Biochemist: The target is a TetR family transcriptional regulator from Leucothrix: MFSEYGYGGASMQLIADIAELPKSNIMYYFKSKKNLYQLILENMLNAWLKAADEFESSDDPKQAISAYVRAKMQFARDRPYGSTVWAKEIMSGAPLLEPSLSESFNQWTFERVAVLEKWKRDGKITISDPNAFLYLIWASTQHYADFKSQLMILNNNKEFTDAEFEAKTQALNQMILSSAGLTSTPP

The starting minibinder is: SEEADERVARFYRVLMEKAADIPDEVLVKILQILDAAPPEQADEAIDAILELFEKNPEYREIFEALQ

A model of the two together, with the target as the first chain:
């Protein structure tokens, strides 16, 4: 079915298949799939960006960072499927990520880096690279959605119980706080 | 057939009108169904998508609109 002249994954195969269908069906089929895919990407990014609202409303770095980490972990638990669509798009080079969406991501990131820079200047946190700190939070929390199958394999093929997931959240939060010089109070 | 083509066109039009009300988890499943079915099997794909909504009271309005 794929032309021997080209390889571009599923989209090239769909183009070859549809070339033999009525024009109206081709339009609805491609438009619907593309629009649904774009909607998922948009929904996921918007939800992730809202998870950091505490950075803007709080002047307490420990509280704000902890709230963000917990929100990201809860998001990974509740919405793993959309997260994996996003991750796969990015790993493919983001060919279908709309410029307006990437601009929103860039602007949001700049604003959060500015907050972290201010806390650093004020002596409230001790991080060397605010971008790398955000990337650490993203990578470590989204792992629980994007690599869920691997985590299950390592957990006797079982999903984490609520108690197990809370323990992972607490451990991750403590590691992230420690990396910013915000050592947790004893249990 | 022309009747089948009209069903397919209507289904996708309504689906896109309702897509903002559909959770990501379900949208991903819809995409998986569409990817697994070639375009010439559109009726089978539609039936599979309708089954995602059929037994869940949360989706009753979406299910009825898509029919």
């Amino acid at each position: 079915m794929f032309s021997e002249y080209g390889y571009g994954g599923a989209s090239m195969q769909l183009i070859a298949d549809i070339a033999e269908l009525p024009k109206s069906n081709i339009m609805y089929y491609f438009k619907s799939k593309k629009n649904l895919y774009q909607l998922i990407l948009e929904n996921m990014l918007n939800a992730w960006l809202k998870a950091a609202d505490e950075f803007e409303s709080s002047d307490d770095p420990k509280q704000a960072i902890s709230a963000y980490v917990r929100a990201k972990m809860q998001f990974a638990r509740d919405r793993p499927y959309g997260s994996t669509v996003w991750a796969k798009e990015i790993m493919s080079g983001a060919p279908l990520l709309e410029p307006s969406l990437s601009e929103s991501f860039n602007q949001w990131t700049f604003e959060r880096v500015a907050v972290l820079e201010k806390w650093k200047r004020d002596g409230k946190i001790t991080i060397s690279d605010p971008n790398a700190f955000l990337y650490l939070i993203w990578a470590s929390t989204q792992h629980y959605a994007d690599f869920k199958s691997q985590l299950m394999i390592l957990n006797n093929n079982k999903e984490f119980t609520d108690a197990e997931f809370e323990a992972k959240t607490q451990a991750l939060n403590q590691m992230i706080l420690s990396s910013a010089g915000l050592t947790s109070t004893p249990p | 057939s022309e009747e089948a083509d009209e069903r397919v066109a209507r289904f996708y039009r309504v689906l896109m009108e309702k897509a903002a009300d559909i959770p990501d988890e379900v949208l991903v499943k819809i995409l998986q169904i569409l990817d697994a079915a070639p375009p010439e099997q559109a009726d089978e794909a539609i039936d599979a998508i309708l089954e995602l909504f059929e037994k869940n009271p949360e989706y009753r309005e979406i299910f009825e609109a898509l029919q």

Where do they meet?

Structural biologist: Binder helices 1 and 2 and the following loop cover a mostly helical target surface, including Y28, Y29, L36, I40, R79 and Y81. All structures and binding effects here are predictions, not measurements. Each design mutates the best binder so far, the template.

Biochemist: Would Y12D, in helix 1, hurt how this binder sticks?

Structural biologist: No, it should help, and it becomes the template. Tyrosine packs on target Y28, Y29 and S32. In a shifted pose, aspartate hydrogen-bonds to target S32 and the backbone of K31 and S32, perhaps outweighing the backbone bonds that binder L34 and A37 lose to target Y29.

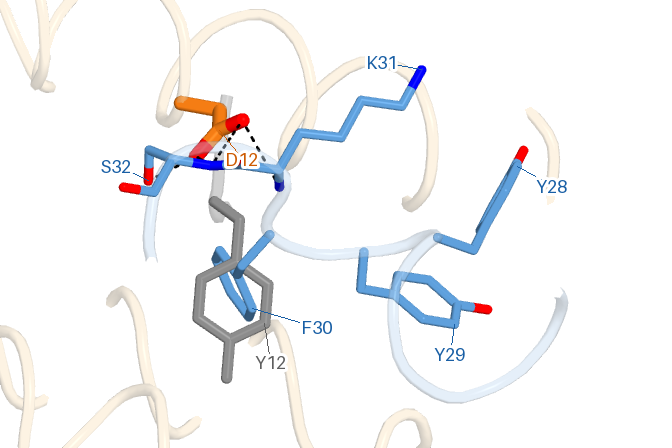
Y12D beside target Y28 through S32, with the old side chain gray, the new orange and target residues blue. The close-ups each come from a single predicted structure, whose polar contacts are dashed; some don't hold up in repeat predictions, and the text doesn't count them.

Biochemist: Classify M16A+D24F: enhancing, neutral or detrimental?

Structural biologist: Detrimental, by prediction. In helix 1, methionine packs on target S32, N35 and L36, while alanine meets only L39. In helix 2, aspartate bonds to target N43 and R79, while phenylalanine lands on Y28, V85 and K88. The binder docks differently, and either mutation could be responsible.

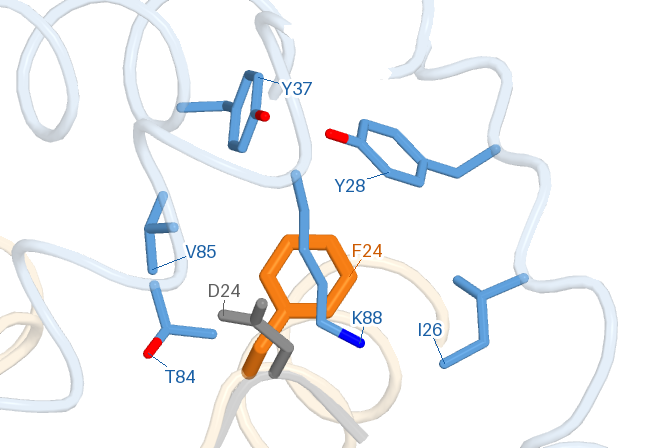
D24F near target Y28, V85 and K88, with the old binder superposed on the new pose.

Biochemist: Does E25I+P39E hurt binding?

Structural biologist: Yes, it's predicted to. Position 25 in helix 2 still meets target Y81, and loop position 39 still meets target Y29, so their own contacts explain little. Elsewhere, binder D24 loses its hydrogen bond to target N43, and binder V28 leaves target V85.

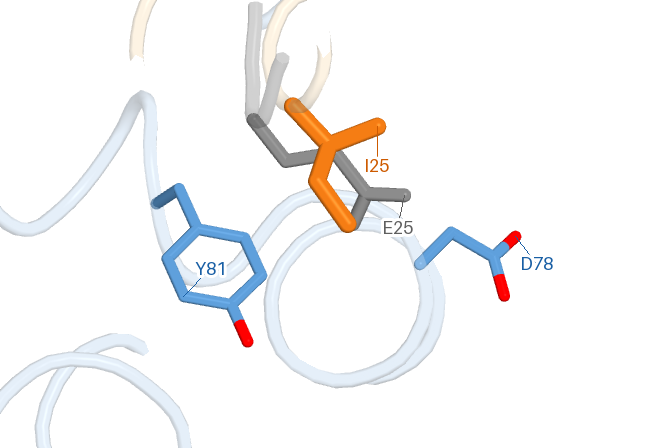
E25I with target D78 and Y81.

Biochemist: Say what D12G+A20T does to the interaction.

Structural biologist: It's expected to loosen it. Glycine gives up aspartate's hydrogen bonds and only grazes target Y28 and S32, and the pose shifts. Position 20 in helix 1 brushes target L39 either way. The missing side chain is a plausible cause, though untested alone.

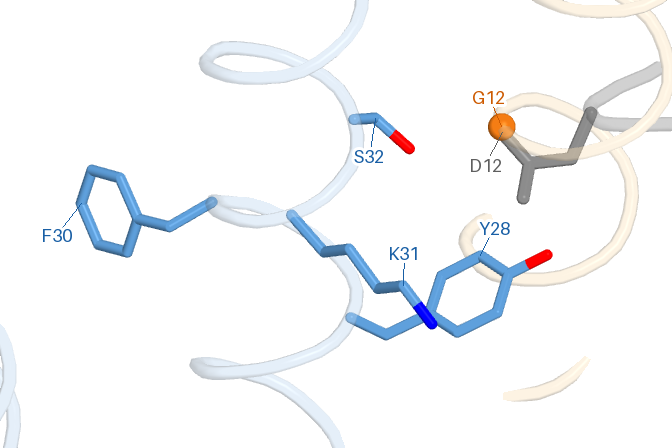
D12G with target Y28, F30, K31 and S32.

Biochemist: Would A37Y bind better or worse than the template?

Structural biologist: Neither; it's modelled as about the same, so the template stays. This loop position goes from no stable contact to a hydrogen bond with target Y29, but a backbone bond needs no aromatic ring.

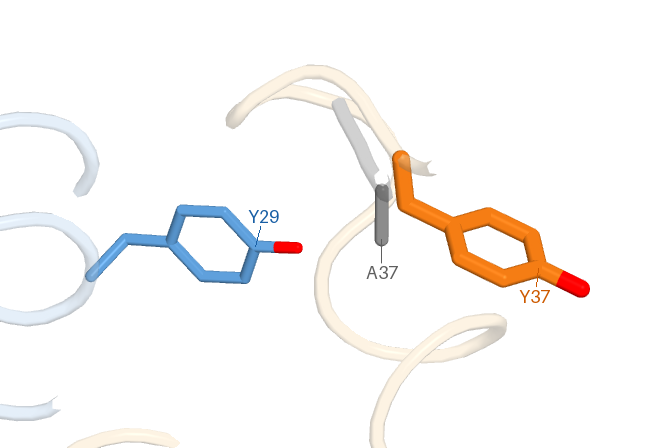
A37Y beside target Y29.

Biochemist: Sort A20L+A45V: stronger binder, weaker binder or no change?

Structural biologist: A much weaker predicted binder, with no reliable docking arrangement. A20 only skims target L39, and A45 in helix 3 has no lasting target contact. Larger side chains might crowd the interface or the binder's fold, but the contacts can't say.

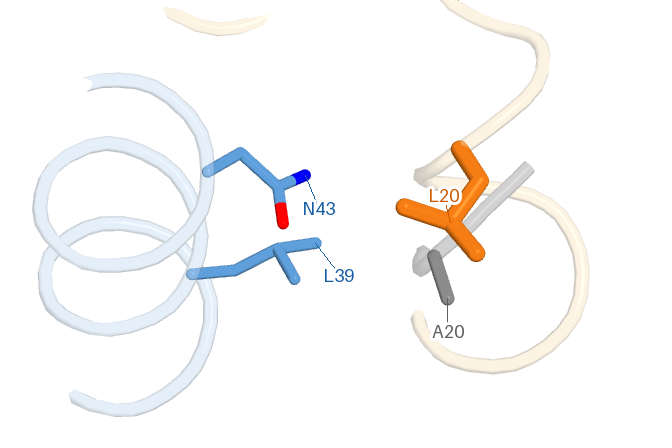
A20L near target L39 and N43.

Biochemist: Would D12F+L66M hurt how it sticks?

Structural biologist: No, it should help, and both mutations join the template. Phenylalanine trades aspartate's hydrogen bonds for packing on target Y29 and S32, while binder L27 and L31 gain target L36. Position 66 in helix 4 stays off the interface, so the ring seems the likelier contributor, though it isn't isolated.

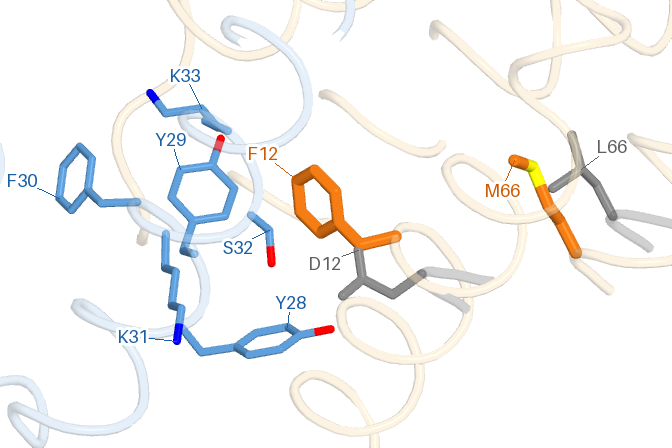
The D12F+L66M design with target Y28 through K33.

Biochemist: How would you classify D24Y+L31Q?

Structural biologist: Strongly detrimental in the model, with a different pose. Tyrosine exchanges aspartate's bonds to target N43 and R79 for packing on Y37, I40 and V85. Leucine 31, in helix 2, rests on target L36, Y37 and I40; glutamine instead hydrogen-bonds to the target's K31 backbone. A polar amide may suit that greasy patch poorly, but either mutation could contribute.

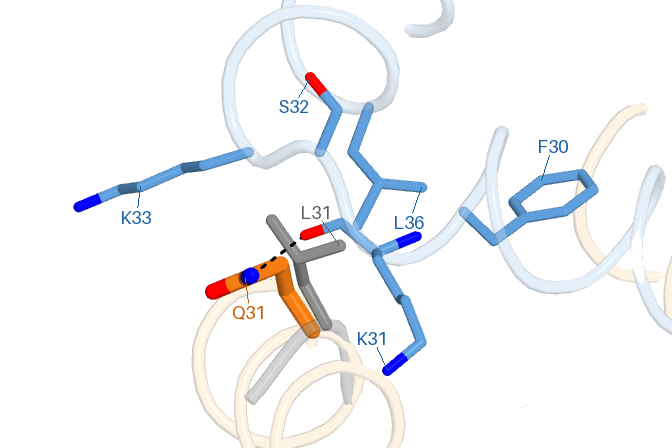
L31Q near target K31, K33 and L36, with the old binder superposed on the new pose.

Biochemist: Does M16A alone hurt binding?

Structural biologist: Yes, predicted binding falls sharply. Methionine lies across target N35, L36 and L39, whereas alanine makes no stable contact, and binder D24 also loses target N43. A long, flexible hydrophobic side chain seems needed to span this gap.

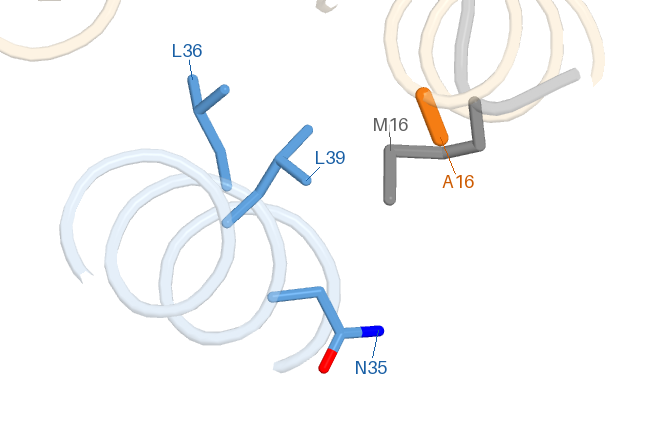
M16A with target N35, L36 and L39.

Biochemist: What does E25I+E40L do to the interaction?

Structural biologist: It's predicted to loosen it. In this template, E25 packs on target R79 and Y81 and hydrogen-bonds to the backbone of Y81 and G82. Isoleucine, unable to make such bonds, keeps only the Y81 packing. Loop position 40 loses its faint contact with target A19 and L21. Both E25I designs fare worse, though each carries a second mutation.

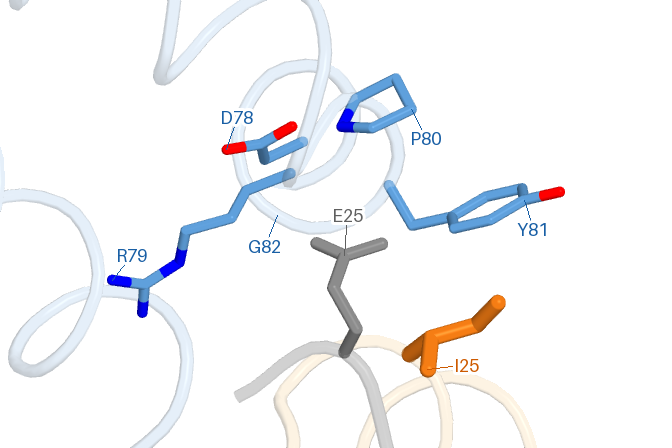
E25I with target D78 through G82.

Biochemist: Would D24F+A48K bind better or worse?

Structural biologist: Better, by prediction, so this becomes the template. Aspartate's hydrogen bond to target N43 and salt bridge to R79 give way to a ring packed against I40, N43, M44, R79 and G82. Burying that partly hydrophobic surface may repay the lost bonds. Position 48 in helix 3 has no stable target contact before or after, though it could act indirectly. Unlike the earlier D24F design, this one retains M16.

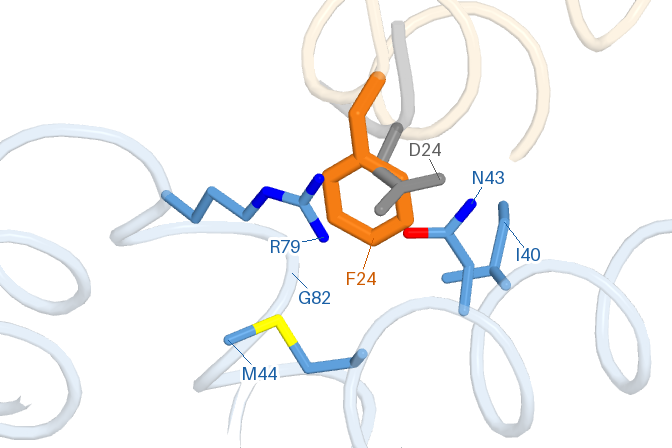
D24F with target I40, N43, M44, R79 and G82.

Biochemist: Which bin for D35Q+P39Y: stronger, weaker or no change?

Structural biologist: Stronger, as computed, and both are carried forward. Position 35, late in helix 2, only grazes the target with either residue. Proline 39 meets target I15, I26, Y29 and F30; tyrosine lies against N25, I26 and Y29. Binder A37 gains a backbone bond to target K33, while binder L34 loses one to target Y29. The broad ring may fit better, but the credit is shared.

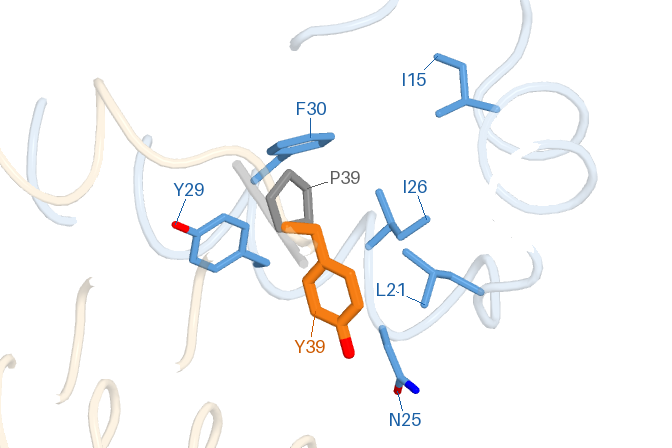
P39Y with target I15, L21, N25, I26, Y29 and F30.

Biochemist: Would F12N hurt how it sticks?

Structural biologist: Yes, it's predicted to hurt badly, leaving no trustworthy pose. The ring covers target Y29, S32 and K33, and that packing probably anchors helix 1. Polarity alone can't explain it, since aspartate beats tyrosine here in the starting design; neutral asparagine may replace neither the ring nor the carboxylate.

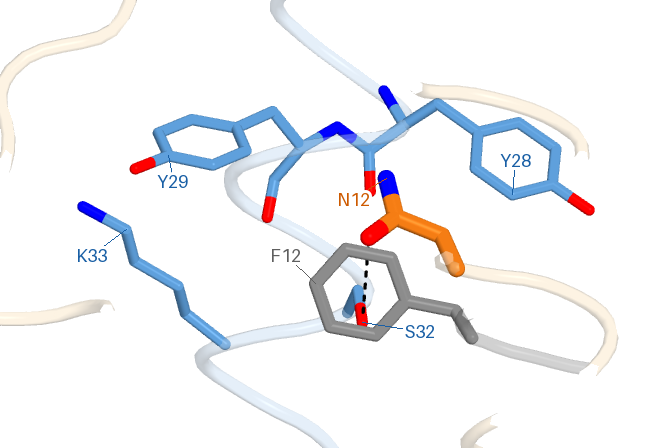
F12N with target Y28, Y29, S32 and K33.

Biochemist: Is F24D+Y39P enhancing, neutral or detrimental?

Structural biologist: Detrimental, the model says. Aspartate recovers its bonds to target N43 and R79 but leaves I40, M44 and G82. Proline meets target Y29 and F30, giving up N25 and I26. That supports keeping the rings, without showing which matters more.

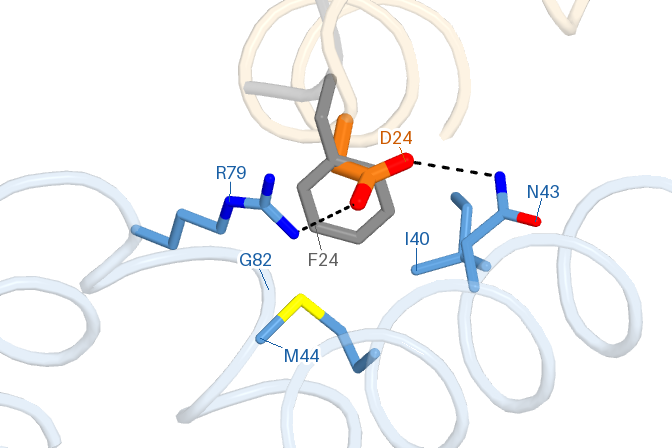
F24D with target I40, N43, M44, R79 and G82.

Biochemist: Does L15M+L27I hurt binding?

Structural biologist: Yes, severely in the prediction, and no dependable pose emerges. L15 in helix 1 packs on target L36, while L27 in helix 2 lightly touches target L36, L39 and I40. Both replacements stay hydrophobic, so shape may matter, but the contacts don't identify the cause.

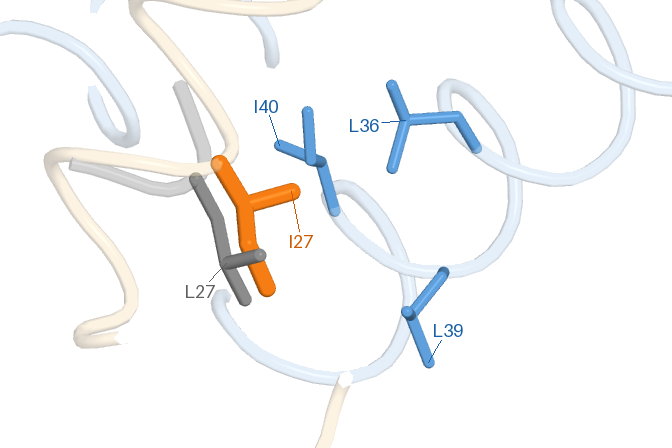
L27I near target L36, L39 and I40.

Biochemist: Which design comes out best?

Structural biologist: The one carrying Y12F+D24F+D35Q+P39Y+A48K+L66M, predicted to bind far better than the start, with a confidently modelled interface: SEEADERVARFFRVLMEKAADIPFEVLVKILQILQAAPYEQADEAIDKILELFEKNPEYREIFEAMQ

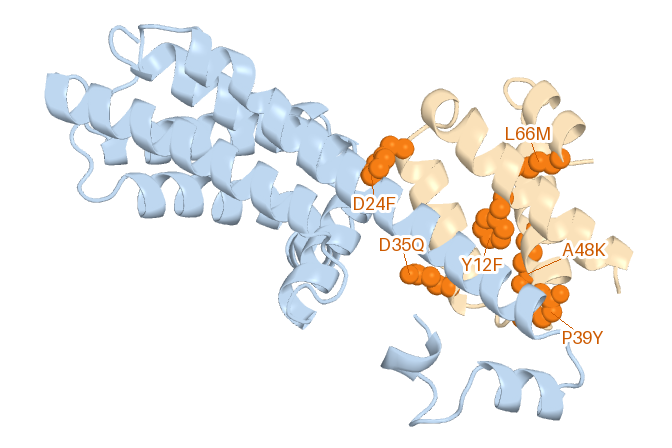
The final complex, target pale blue and binder pale orange, with side chains that differ from the start as orange spheres.

Biochemist: So what does this target want from a binder?

Structural biologist: The predictions favor broad hydrophobic packing with a few well-placed hydrogen bonds. The clearest evidence supports binder F12 against target Y29, S32 and K33, and binder M16 across target N35, L36 and L39. Paired mutations suggest phenylalanine at 24 for the target's I40 and M44 patch, tyrosine at 39 beside target I26 and Y29, leucines at 15, 27 and 31 around target L36, and glutamate at 25 for the target's Y81 and G82 backbone.

They argue against asparagine at 12 and alanine at 16 and, less certainly, against glycine at 12, isoleucine at 25, glutamine at 31, enlarging 20 and 45 together, or reshaping leucines 15 and 27 together.